# Substitutions in an antibody Fv modelled against a KTSC domain-containing protein

The target is a KTSC domain-containing protein.

Target sequence: MTATAPVIGMDEVHSSQIHSYGWDSATETLAIRFKDRATGAPTSLYHYSNFTESNFKALKEAESVGSHFYRHIKPFKERFPYACIEKMPAPVESE

Starting Fv: VH: QVQLVQSGAEVKKPGASVKVSCKASGYTFTDYYIHWVRQAPGQGLEWMGYIYPWAGATKYNEKFRGKATMTSDTSASTAYMELSSLRSDDTAVYYCARNEDYDLSLDYWGQGTTVTVSS VL: DIVMTQSPSTLSASVGDRVTITCKASQDIWYVLAWYQQKPGKAPKLLISDAASLQSGVPSRFSGSGSGTEFTLTISSLQPDDFATYFCQQDLDDPYTFGQGTKLEIK

Structure prediction before any mutation:
């Protein structure tokens, strides 16, 4: 048993509120990186639990990932318990 | 505990400016947006815009562009809204309120600042 | 701008009544709607986010429902503390508009 959240690979999407998303099959965890609506800069990272392969396929195949998240995932907090993993992205290390 | 404490009531003449402050405590100031909402006497609520203190990003309701200027001071955990060229129809209660980037609802509000503009 | 229209504008009710307030959006806002309670001289207080998600500390007699363009706030058994003005707000597109309000008064 580990208390540490999984590290999940992220894919950027075209959305007004979502910067990127990813999914971890072993833990059935959806990852969502939000973004600032004015600038598009990435902001908080959230994990959503109980997110099955069927749930992820529906999200991935949706016409709009952002719309799908807000219509079918975010409102249903008991189905998809969630936690904030990072409030802001880790600083990008420069050369 | 989260608190947003606003500056006191202001009485101004037409043409003057006013700067309202909103001091945050009980949370990490740069993690949340600060919105400004006005309520004219006997009227409903009207969204004016927000500032995101982490990046200093702002977004204005176009109705208030040029009228309102939103700024923040992260070292003081304080957001500001300045209203310029005041007119009598700027008389209202002005609220600050916060939200997270993923939850767009305004979960904590300041007590409001009454701005009265009269000749 | 998305126009939010509340009905009724004023509602008279007695303690113990079940009351329902309606909010209609001029276009589809999915579930991106919040409900606020405001008492005279006080700031609004968030009751419900995402159309139906009750905020911590808000009594369970408050509930929300709806999606798309039509939403309701229900108080199952009205208490003296519930006499106030209620506002809905859409948070989908700026400007993030409020409904005009519904004043809930003692009958």
């Amino acid at each position: 048993m580990t208390a540490t959240a999984p590290v999940i690979g992220m894919d950027e999407v075209h959305s007004s509120q979502i910067h990127s998303y990813g999914w971890d099959s072993a833990t059935e965890t959806l990852a969502i990186r939000f973004k600032d609506r004015a600038t598009g800069a990435p902001t908080s990272l959230y994990h959503y639990s109980n997110f099955t392969e069927s749930n992820f396929k529906a999200l991935k195949e949706a016409e709009s990932v952002g719309s799908h998240f807000y219509r079918h995932i975010k409102p249903f907090k008991e189905r998809f318990p969630y936690a904030c993993i990072e409030k802001m992205p880790a600083p990008v290390e420069s050369e | 505990q989260v608190q947003l404490v606003q500056s006191g009531a202001e009485v101004k003449k037409p043409g003057a400016s006013v700067k309202v402050s909103c001091k945050a405590s009980g949370y990490t100031f740069t993690d949340y947006y600060i919105h400004w909402v006005r309520q004219a006497p006997g009227q409903g609520l009207e969204w004016m815009g927000y500032i995101y203190p982490w990046a200093g990003a702002t977004k204005y309701n176009e109705k208030f562009r040029g009228k309102a200027t939103m700024t923040s001071d992260t070292s003081a955990s304080t957001a500001y809204m300045e209203l310029s060229s005041l007119r009598s129809d700027d008389t209202a209660v002005y609220y600050c309120a916060r939200n997270e980037d993923y939850d767009l609802s305004l979960d904590y509000w300041g007590q409001g600042t009454t701005v009265t503009v009269s000749s | 701008d998305i126009v939010m229209t509340q009905s009724p504008s004023t509602l008279s009710a007695s303690v113990g009544d079940r009351v329902t307030i309606t909010c209609k959006a001029s276009q589809d806002i999915w579930y991106v709607l919040a409900w606020y309670q405001q008492k005279p001289g006080k700031a609004p207080k968030l009751l419900i986010s995402d159309a139906a998600s009750l905020q911590s500390g808000v009594p369970s007699r408050f509930s929300g429902s709806g999606s798309g363009t039509e939403f309701t706030l229900t108080i199952s058994s009205l208490q003296p503390d519930d006499f106030a003005t209620y506002f809905c707000q859409q948070d989908l597109d700026d400007p993030y508009t409020f409904g005009q309000g519904t004043k809930l008064e003692i009958k």

All structures and binding changes described here are computational predictions rather than experimental observations.

## Light-chain Tyr31Glu

The first candidate places glutamate at light-chain Tyr31 (numbering runs sequentially along each chain), a CDR-L1 residue that rests against target Arg71, Pro75 and Phe76. For this variant, we would expect weaker binding than for the parent sequence, meaning the best design so far, which is retained. The model cannot place the variant reliably, but a small, charged side chain probably replaces the aromatic ring poorly on this largely nonpolar patch.

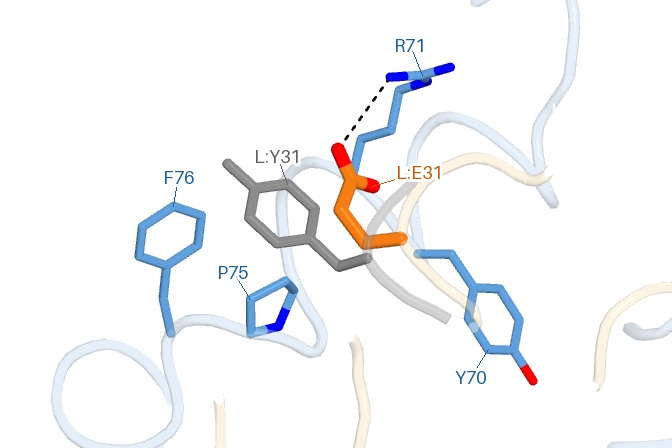
Light-chain Tyr31Glu, with the old side chain in gray, the new one in orange, and target Tyr70, Arg71, Pro75 and Phe76 in blue. Throughout, dashed lines are the polar contacts of just the one model drawn; the discussion ignores those that don't recur across predictions.

## Light-chain Asp50Gln

Light-chain Asp50, in CDR-L2, forms salt bridges with target Lys74 and Lys77. Replacing it with glutamine appears to impair predicted binding severely, and the parent sequence stands. No dependable structure emerges. Glutamine can still form hydrogen bonds but has no charge, which suggests that these lysines favor an acidic partner.

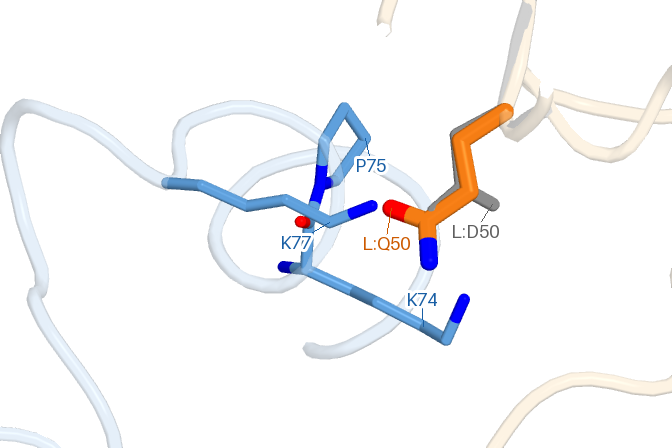
Light-chain Asp50Gln laid onto the parent pose, with target Lys74, Pro75 and Lys77.

## Heavy-chain Asp103Glu/light-chain Tyr31Trp

This candidate lengthens heavy-chain Asp103, a CDR-H3 residue that only grazes target Lys74, and enlarges light-chain Tyr31 where it meets target Arg71, Pro75 and Phe76. The computed verdict is much worse binding, so neither substitution is kept. The new contacts are uncertain, and this candidate alone cannot show which change is responsible.

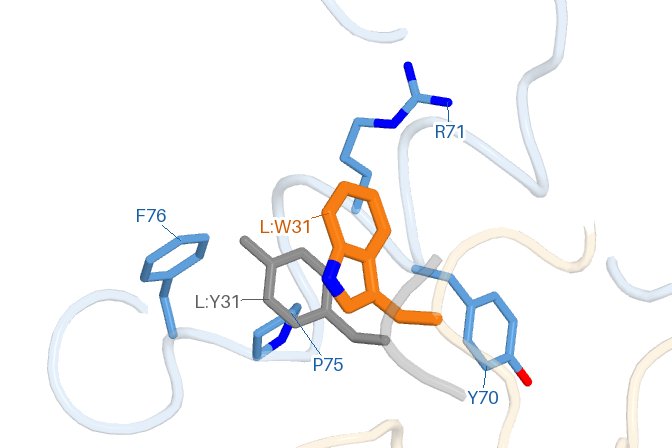
Light-chain Tyr31Trp beside target Tyr70, Arg71, Pro75 and Phe76.

## Light-chain Tyr31Trp

Here tryptophan replaces light-chain Tyr31, against the same target patch, with no accompanying change. The result is a large loss of predicted affinity, and tyrosine stays. This substitution is thus enough to cause a severe loss without heavy-chain Asp103Glu. Although the geometry is unresolved, the glutamate and tryptophan results together suggest a site suited to an uncharged ring of tyrosine's size.

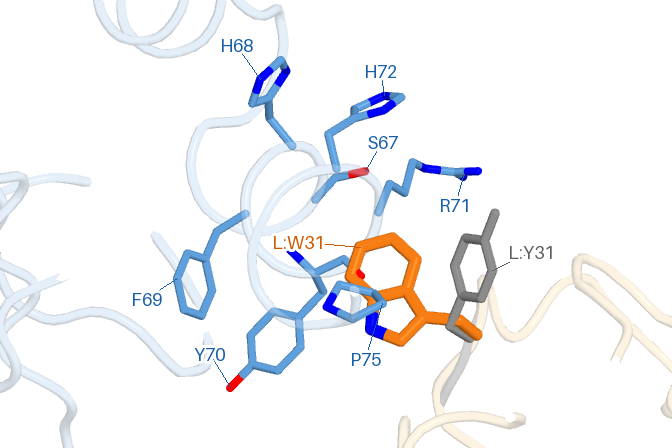
Light-chain Tyr31Trp laid onto the parent pose, with target residues including Tyr70, Arg71, His72 and Pro75.

## Light-chain Trp30Ser

Serine replaces light-chain Trp30, which extends from CDR-L1 across Ser67, Tyr70 and Arg71 of a target helix. Modelled binding deteriorates sharply, leaving the parent sequence in place. The variant has no trustworthy pose, but serine is probably too small to cover the helical surface that the indole buries.

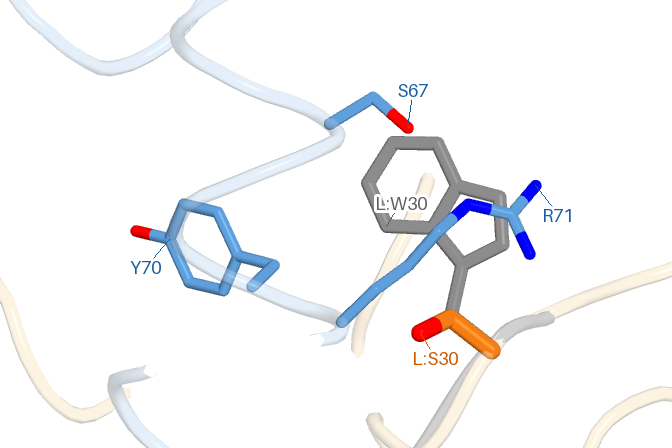
Light-chain Trp30Ser laid onto the parent pose, with target Ser67, Tyr70 and Arg71.

## Heavy-chain Tyr102Glu

Heavy-chain Tyr102, in CDR-H3, nestles among target Phe34, Tyr46, Lys74 and Tyr82. With glutamate here, we would expect far weaker binding, and the substitution is dropped. Its contacts cannot be assigned. Burying a carboxylate among aromatic rings plausibly costs more than the neighboring lysine can repay.

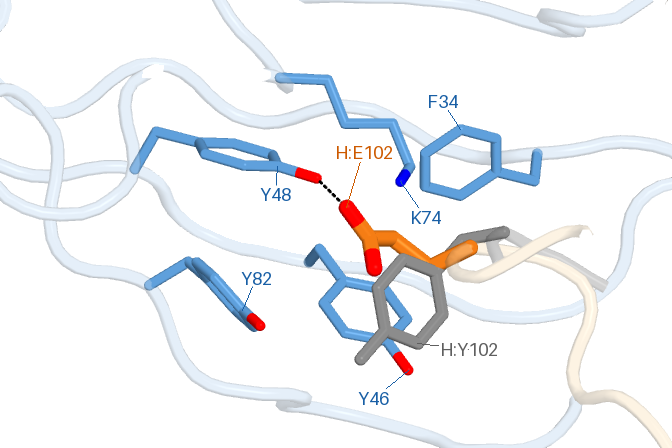
Heavy-chain Tyr102Glu among target Phe34, Tyr46, Tyr48, Lys74 and Tyr82.

## Heavy-chain Tyr52Val/Asp101Gln

Heavy-chain Tyr52, in CDR-H2, lies against target Thr43, while heavy-chain Asp101, in CDR-H3, hydrogen-bonds to target Thr43 and Ser44, including the latter's backbone. Changing them to valine and glutamine appears to impair predicted binding greatly, and both are discarded. The complex is poorly defined. Glutamine may miss the short carboxylate's fit to the target strand, but loss of the aromatic ring could also be responsible.

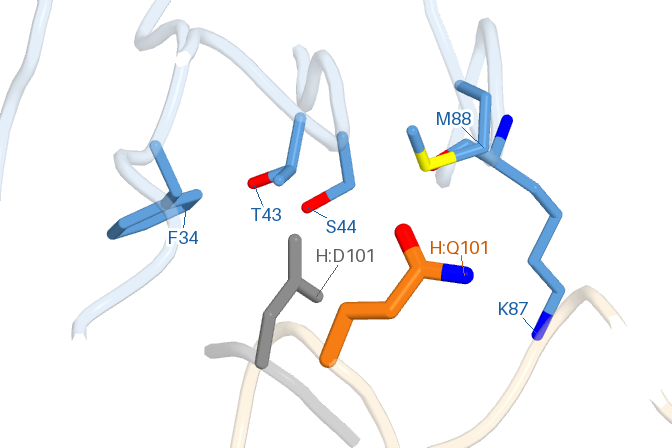
Heavy-chain Asp101Gln with target Phe34, Thr43, Ser44, Lys87 and Met88.

## Heavy-chain Ala57Ser/light-chain Asp50Glu/Tyr96Arg

Heavy-chain Ala57, in CDR-H2, makes only glancing contact with target Asp36 and Thr39. Light-chain Asp50 pairs with target Lys74 and Lys77, and light-chain Tyr96, in CDR-L3, leans on and hydrogen-bonds to target Arg37. With serine, glutamate and arginine in their respective places, the computed verdict is improved binding, and this candidate becomes the parent sequence.

Heavy-chain Ser57 hydrogen-bonds to target Asp36, which loses its bond to heavy-chain Tyr33. Light-chain Glu50 keeps the salt bridge to target Lys74. Light-chain Arg96 brings a like charge near target Arg37, which loses contact with heavy-chain Leu104 but gains packing from heavy-chain Lys59 and a backbone hydrogen bond from heavy-chain Tyr50. The new contacts may outweigh the repulsion, although no single substitution can be credited.

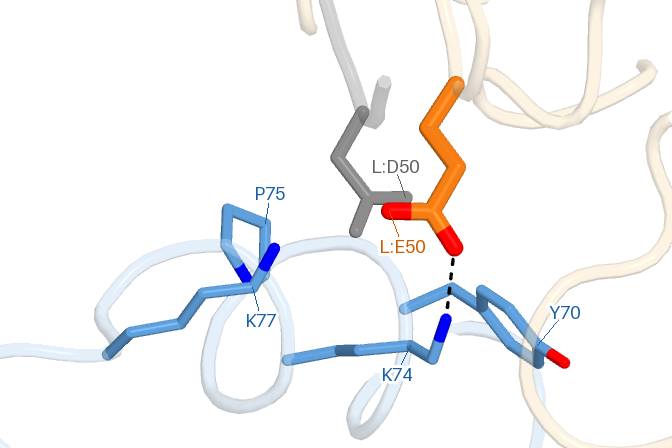
Light-chain Asp50Glu with target Tyr70, Lys74, Pro75 and Lys77.

## Light-chain Tyr31Trp/Asp94Leu

In the new parent sequence, light-chain Tyr31 contacts target Arg71, and light-chain Asp94, in CDR-L3, forms a salt bridge with target Arg37. Substituting tryptophan and leucine gives a large loss of predicted affinity, and neither is adopted. No reliable arrangement is found. The result agrees with the earlier tryptophan candidates, so it says little about the salt bridge itself.

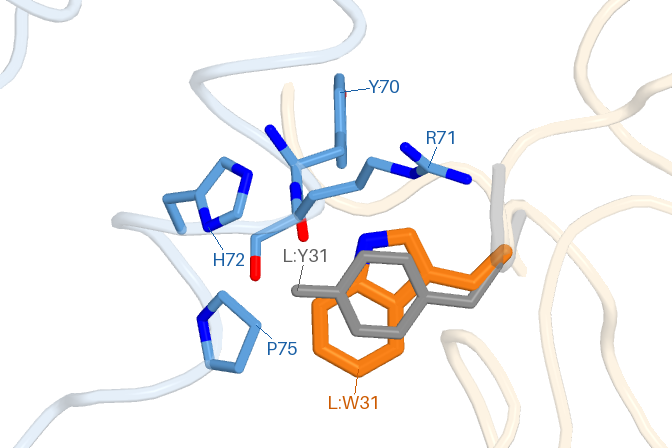
Light-chain Tyr31Trp with target Tyr70, Arg71, His72 and Pro75.

## Heavy-chain Tyr50Lys

Lysine replaces heavy-chain Tyr50, a CDR-H2 residue that hydrogen-bonds to target Asp36 and the backbone of target Arg37 and Ala38, while resting against that alanine. Modelled binding deteriorates greatly, so tyrosine is retained. The new geometry is uncertain, but a flexible lysine is unlikely to reproduce both the ring's packing and the hydroxyl's placement against this loop.

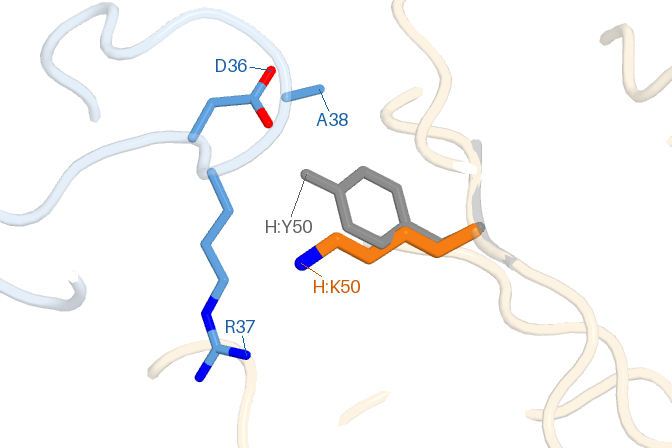
Heavy-chain Tyr50Lys laid onto the parent pose, with target Asp36, Arg37 and Ala38.

## Light-chain Asp91Tyr

Light-chain Asp91, in CDR-L3, hydrogen-bonds to target Arg37 through its own backbone. For the tyrosine variant, we would expect stronger binding than for the parent sequence, and the substitution is carried forward.

The backbone bond persists, and the contact changes occur elsewhere. Heavy-chain Asp101 takes over the salt bridge to target Lys87 from heavy-chain Glu100, and heavy-chain Tyr102 gains a hydrogen bond to target Tyr48. Heavy-chain Tyr33 and Tyr52 lose their packing against target Asp36 and Thr43, respectively. Local contacts do not explain the gain, which may reflect an indirect adjustment of the loops.

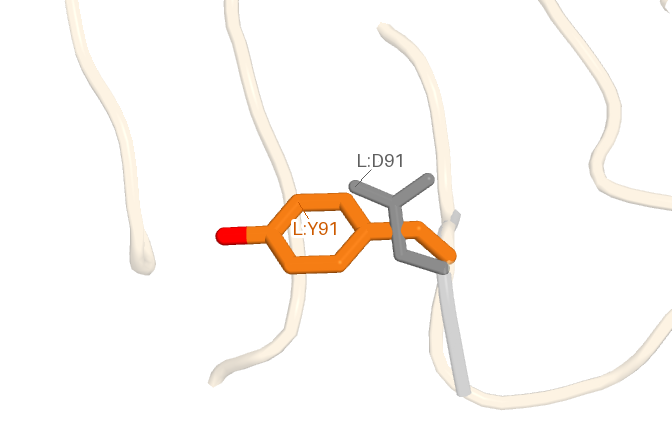
Light-chain Asp91Tyr, with no target residue near enough to be drawn.

## Light-chain Arg96Tyr

Light-chain Arg96 sits near the similarly charged target Arg37. Restoring tyrosine appears to impair predicted binding severely, so arginine remains in the parent sequence.

The tyrosine hydrogen-bonds to target Arg37, which regains heavy-chain Leu104 but loses heavy-chain Lys59 and its salt bridge with light-chain Asp94. Heavy-chain Tyr52 returns to target Thr43, and heavy-chain Asp103 pairs with target Lys74. These mixed changes do not readily explain so large a loss; removing an apparent repulsion need not improve a prediction.

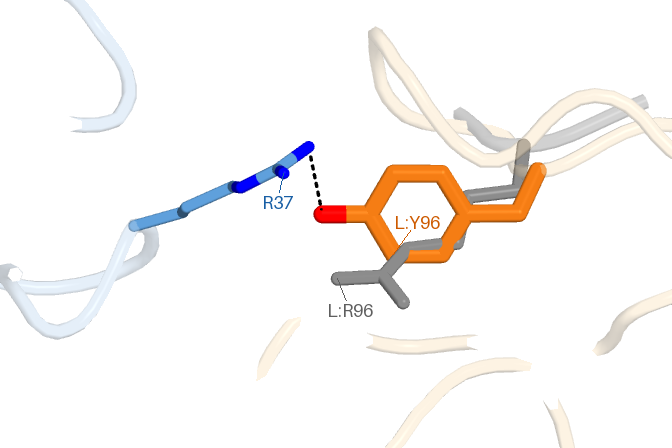
Light-chain Arg96Tyr beside target Arg37.

## Heavy-chain Ser57Asn/light-chain Asp28Glu

Heavy-chain Ser57 hydrogen-bonds to target Asp36, and light-chain Asp28, in CDR-L1, forms a salt bridge with target Arg71. With asparagine and glutamate in their places, the computed verdict is worse binding, and the parent sequence is unchanged.

Heavy-chain Asn57 keeps the hydrogen bond and reaches target Thr39, while heavy-chain Tyr33 bonds again to target Asp36. Light-chain Glu28, however, has no stable target contact. The lost salt bridge is a plausible cause, although the substitutions are not separated.

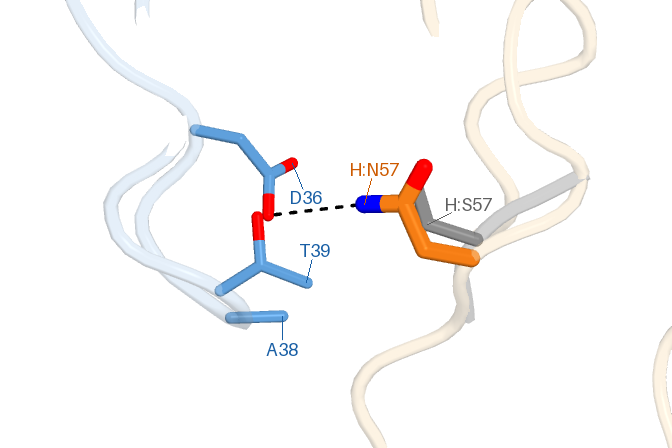
Heavy-chain Ser57Asn with target Asp36, Ala38 and Thr39.

## Light-chain Glu50His

Light-chain Glu50 lies along target Lys74 and pairs with its charge. Histidine here gives a large loss of predicted affinity and is not kept. It hydrogen-bonds to the backbone of target Tyr70 and touches target Tyr70, Lys74 and Pro75, but forms no salt bridge. As with glutamine, the missing negative charge is the likely cause, and added packing does not seem to compensate.

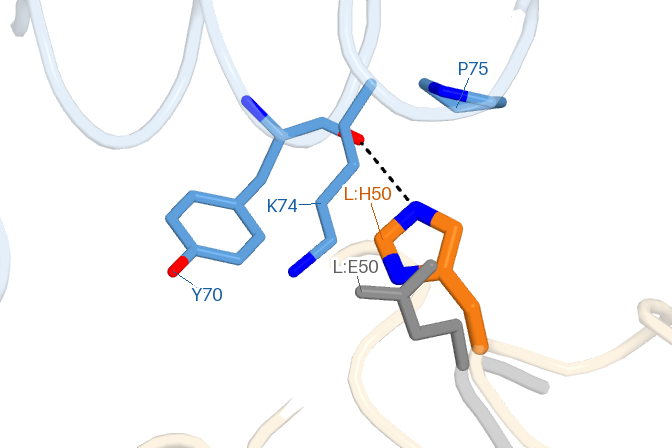
Light-chain Glu50His with target Tyr70, Lys74 and Pro75.

## Heavy-chain Tyr102Pro

Heavy-chain Tyr102 now contacts target Tyr46, Tyr48, Lys74 and Tyr82, hydrogen-bonding to Tyr48 and, through its own backbone, to Lys74. With proline in its place, modelled binding deteriorates sharply, and the parent sequence stands. The variant cannot be positioned with confidence. Proline removes the aromatic ring and restricts the backbone, which CDR-H3 may accommodate poorly in this sequence context.

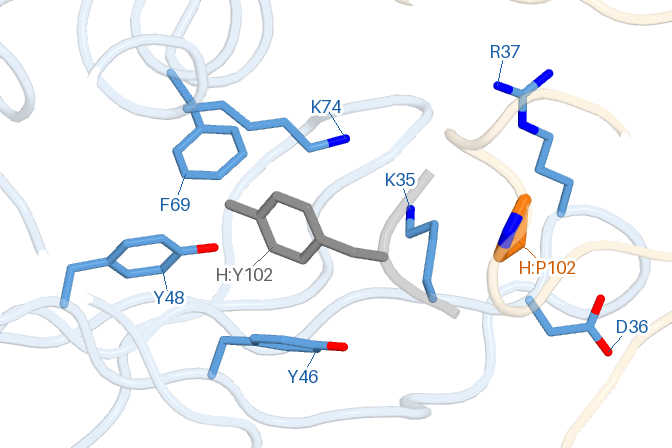
Heavy-chain Tyr102Pro laid onto the parent pose, with target residues including Arg37, Tyr46, Tyr48 and Lys74.

## Heavy-chain Tyr102Pro/light-chain Arg96Tyr

This candidate replaces both heavy-chain Tyr102, at the target's aromatic patch, and light-chain Arg96, beside target Arg37. For the pair, we would expect stronger binding than for the parent sequence, and both are adopted, although each alone is strongly disfavored.

Heavy-chain Pro102 fits against target Phe34 and Tyr46, while light-chain Tyr96 only brushes target Arg37. Heavy-chain Asp101 gains hydrogen bonds to target Thr43 and the Ser44 backbone, and yields target Lys87 to heavy-chain Glu100. Light-chain Asp94 loses its salt bridge to target Arg37. The positions seem coupled: together, the substitutions may let CDR-H3 settle against the target strand in a way that neither permits alone.

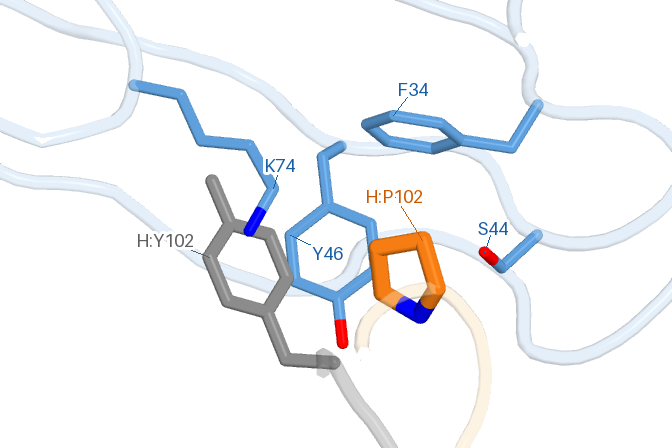
Heavy-chain Tyr102Pro, with the previous binder laid onto the new pose beside target Phe34, Ser44, Tyr46 and Lys74.

## The resulting design and the target's preferences

The best design overall carries heavy-chain Ala57Ser/Tyr102Pro and light-chain Asp50Glu/Asp91Tyr, with light-chain position 96 back at tyrosine. It is predicted to bind far better than the starting Fv, and its interface is modelled with moderate confidence.

Final Fv: VH: QVQLVQSGAEVKKPGASVKVSCKASGYTFTDYYIHWVRQAPGQGLEWMGYIYPWAGSTKYNEKFRGKATMTSDTSASTAYMELSSLRSDDTAVYYCARNEDPDLSLDYWGQGTTVTVSS VL: DIVMTQSPSTLSASVGDRVTITCKASQDIWYVLAWYQQKPGKAPKLLISEAASLQSGVPSRFSGSGSGTEFTLTISSLQPDDFATYFCQQYLDDPYTFGQGTKLEIK

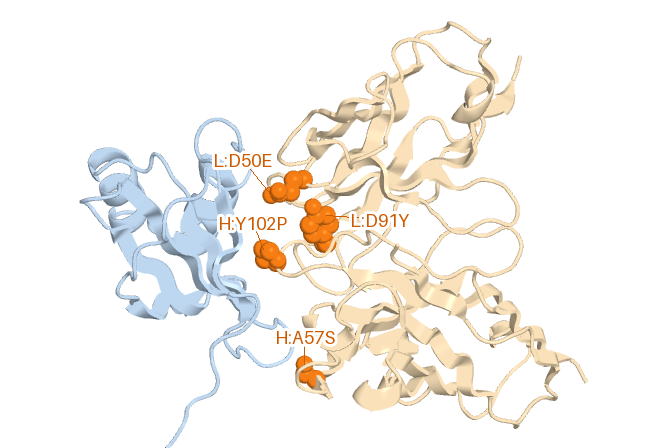
The whole final complex, with the target in pale blue, the binder in pale orange and side chains that differ from the start as orange spheres.

Along the target helix and the following loop, the predictions favor aromatic packing flanked by acids. Light-chain Trp30 and Tyr31 cover the surface around target Tyr70, Arg71 and Pro75, light-chain Asp28 pairs with target Arg71, and a carboxylate at light-chain position 50 meets target Lys74 and Lys77.

At the target loop from Asp36 to Ala38, they favor hydrogen bonds from the hydroxyls of heavy-chain Tyr50 and Ser57 and from the CDR-L3 backbone, with tyrosine preferred to aspartate at light-chain position 91. In CDR-H3, the favored arrangement has heavy-chain Glu100 pairing with target Lys87, heavy-chain Asp101 bonding to target Thr43 and Ser44, and an uncharged ring at heavy-chain position 102 against target Phe34 and Tyr46.

The predictions disfavor serine at light-chain position 30, glutamate or tryptophan at 31, and loss of the acid at 50, as well as lysine at heavy-chain position 50 and glutamate at 102. They favor heavy-chain Pro102 only alongside light-chain Tyr96, so these two positions are best evaluated together.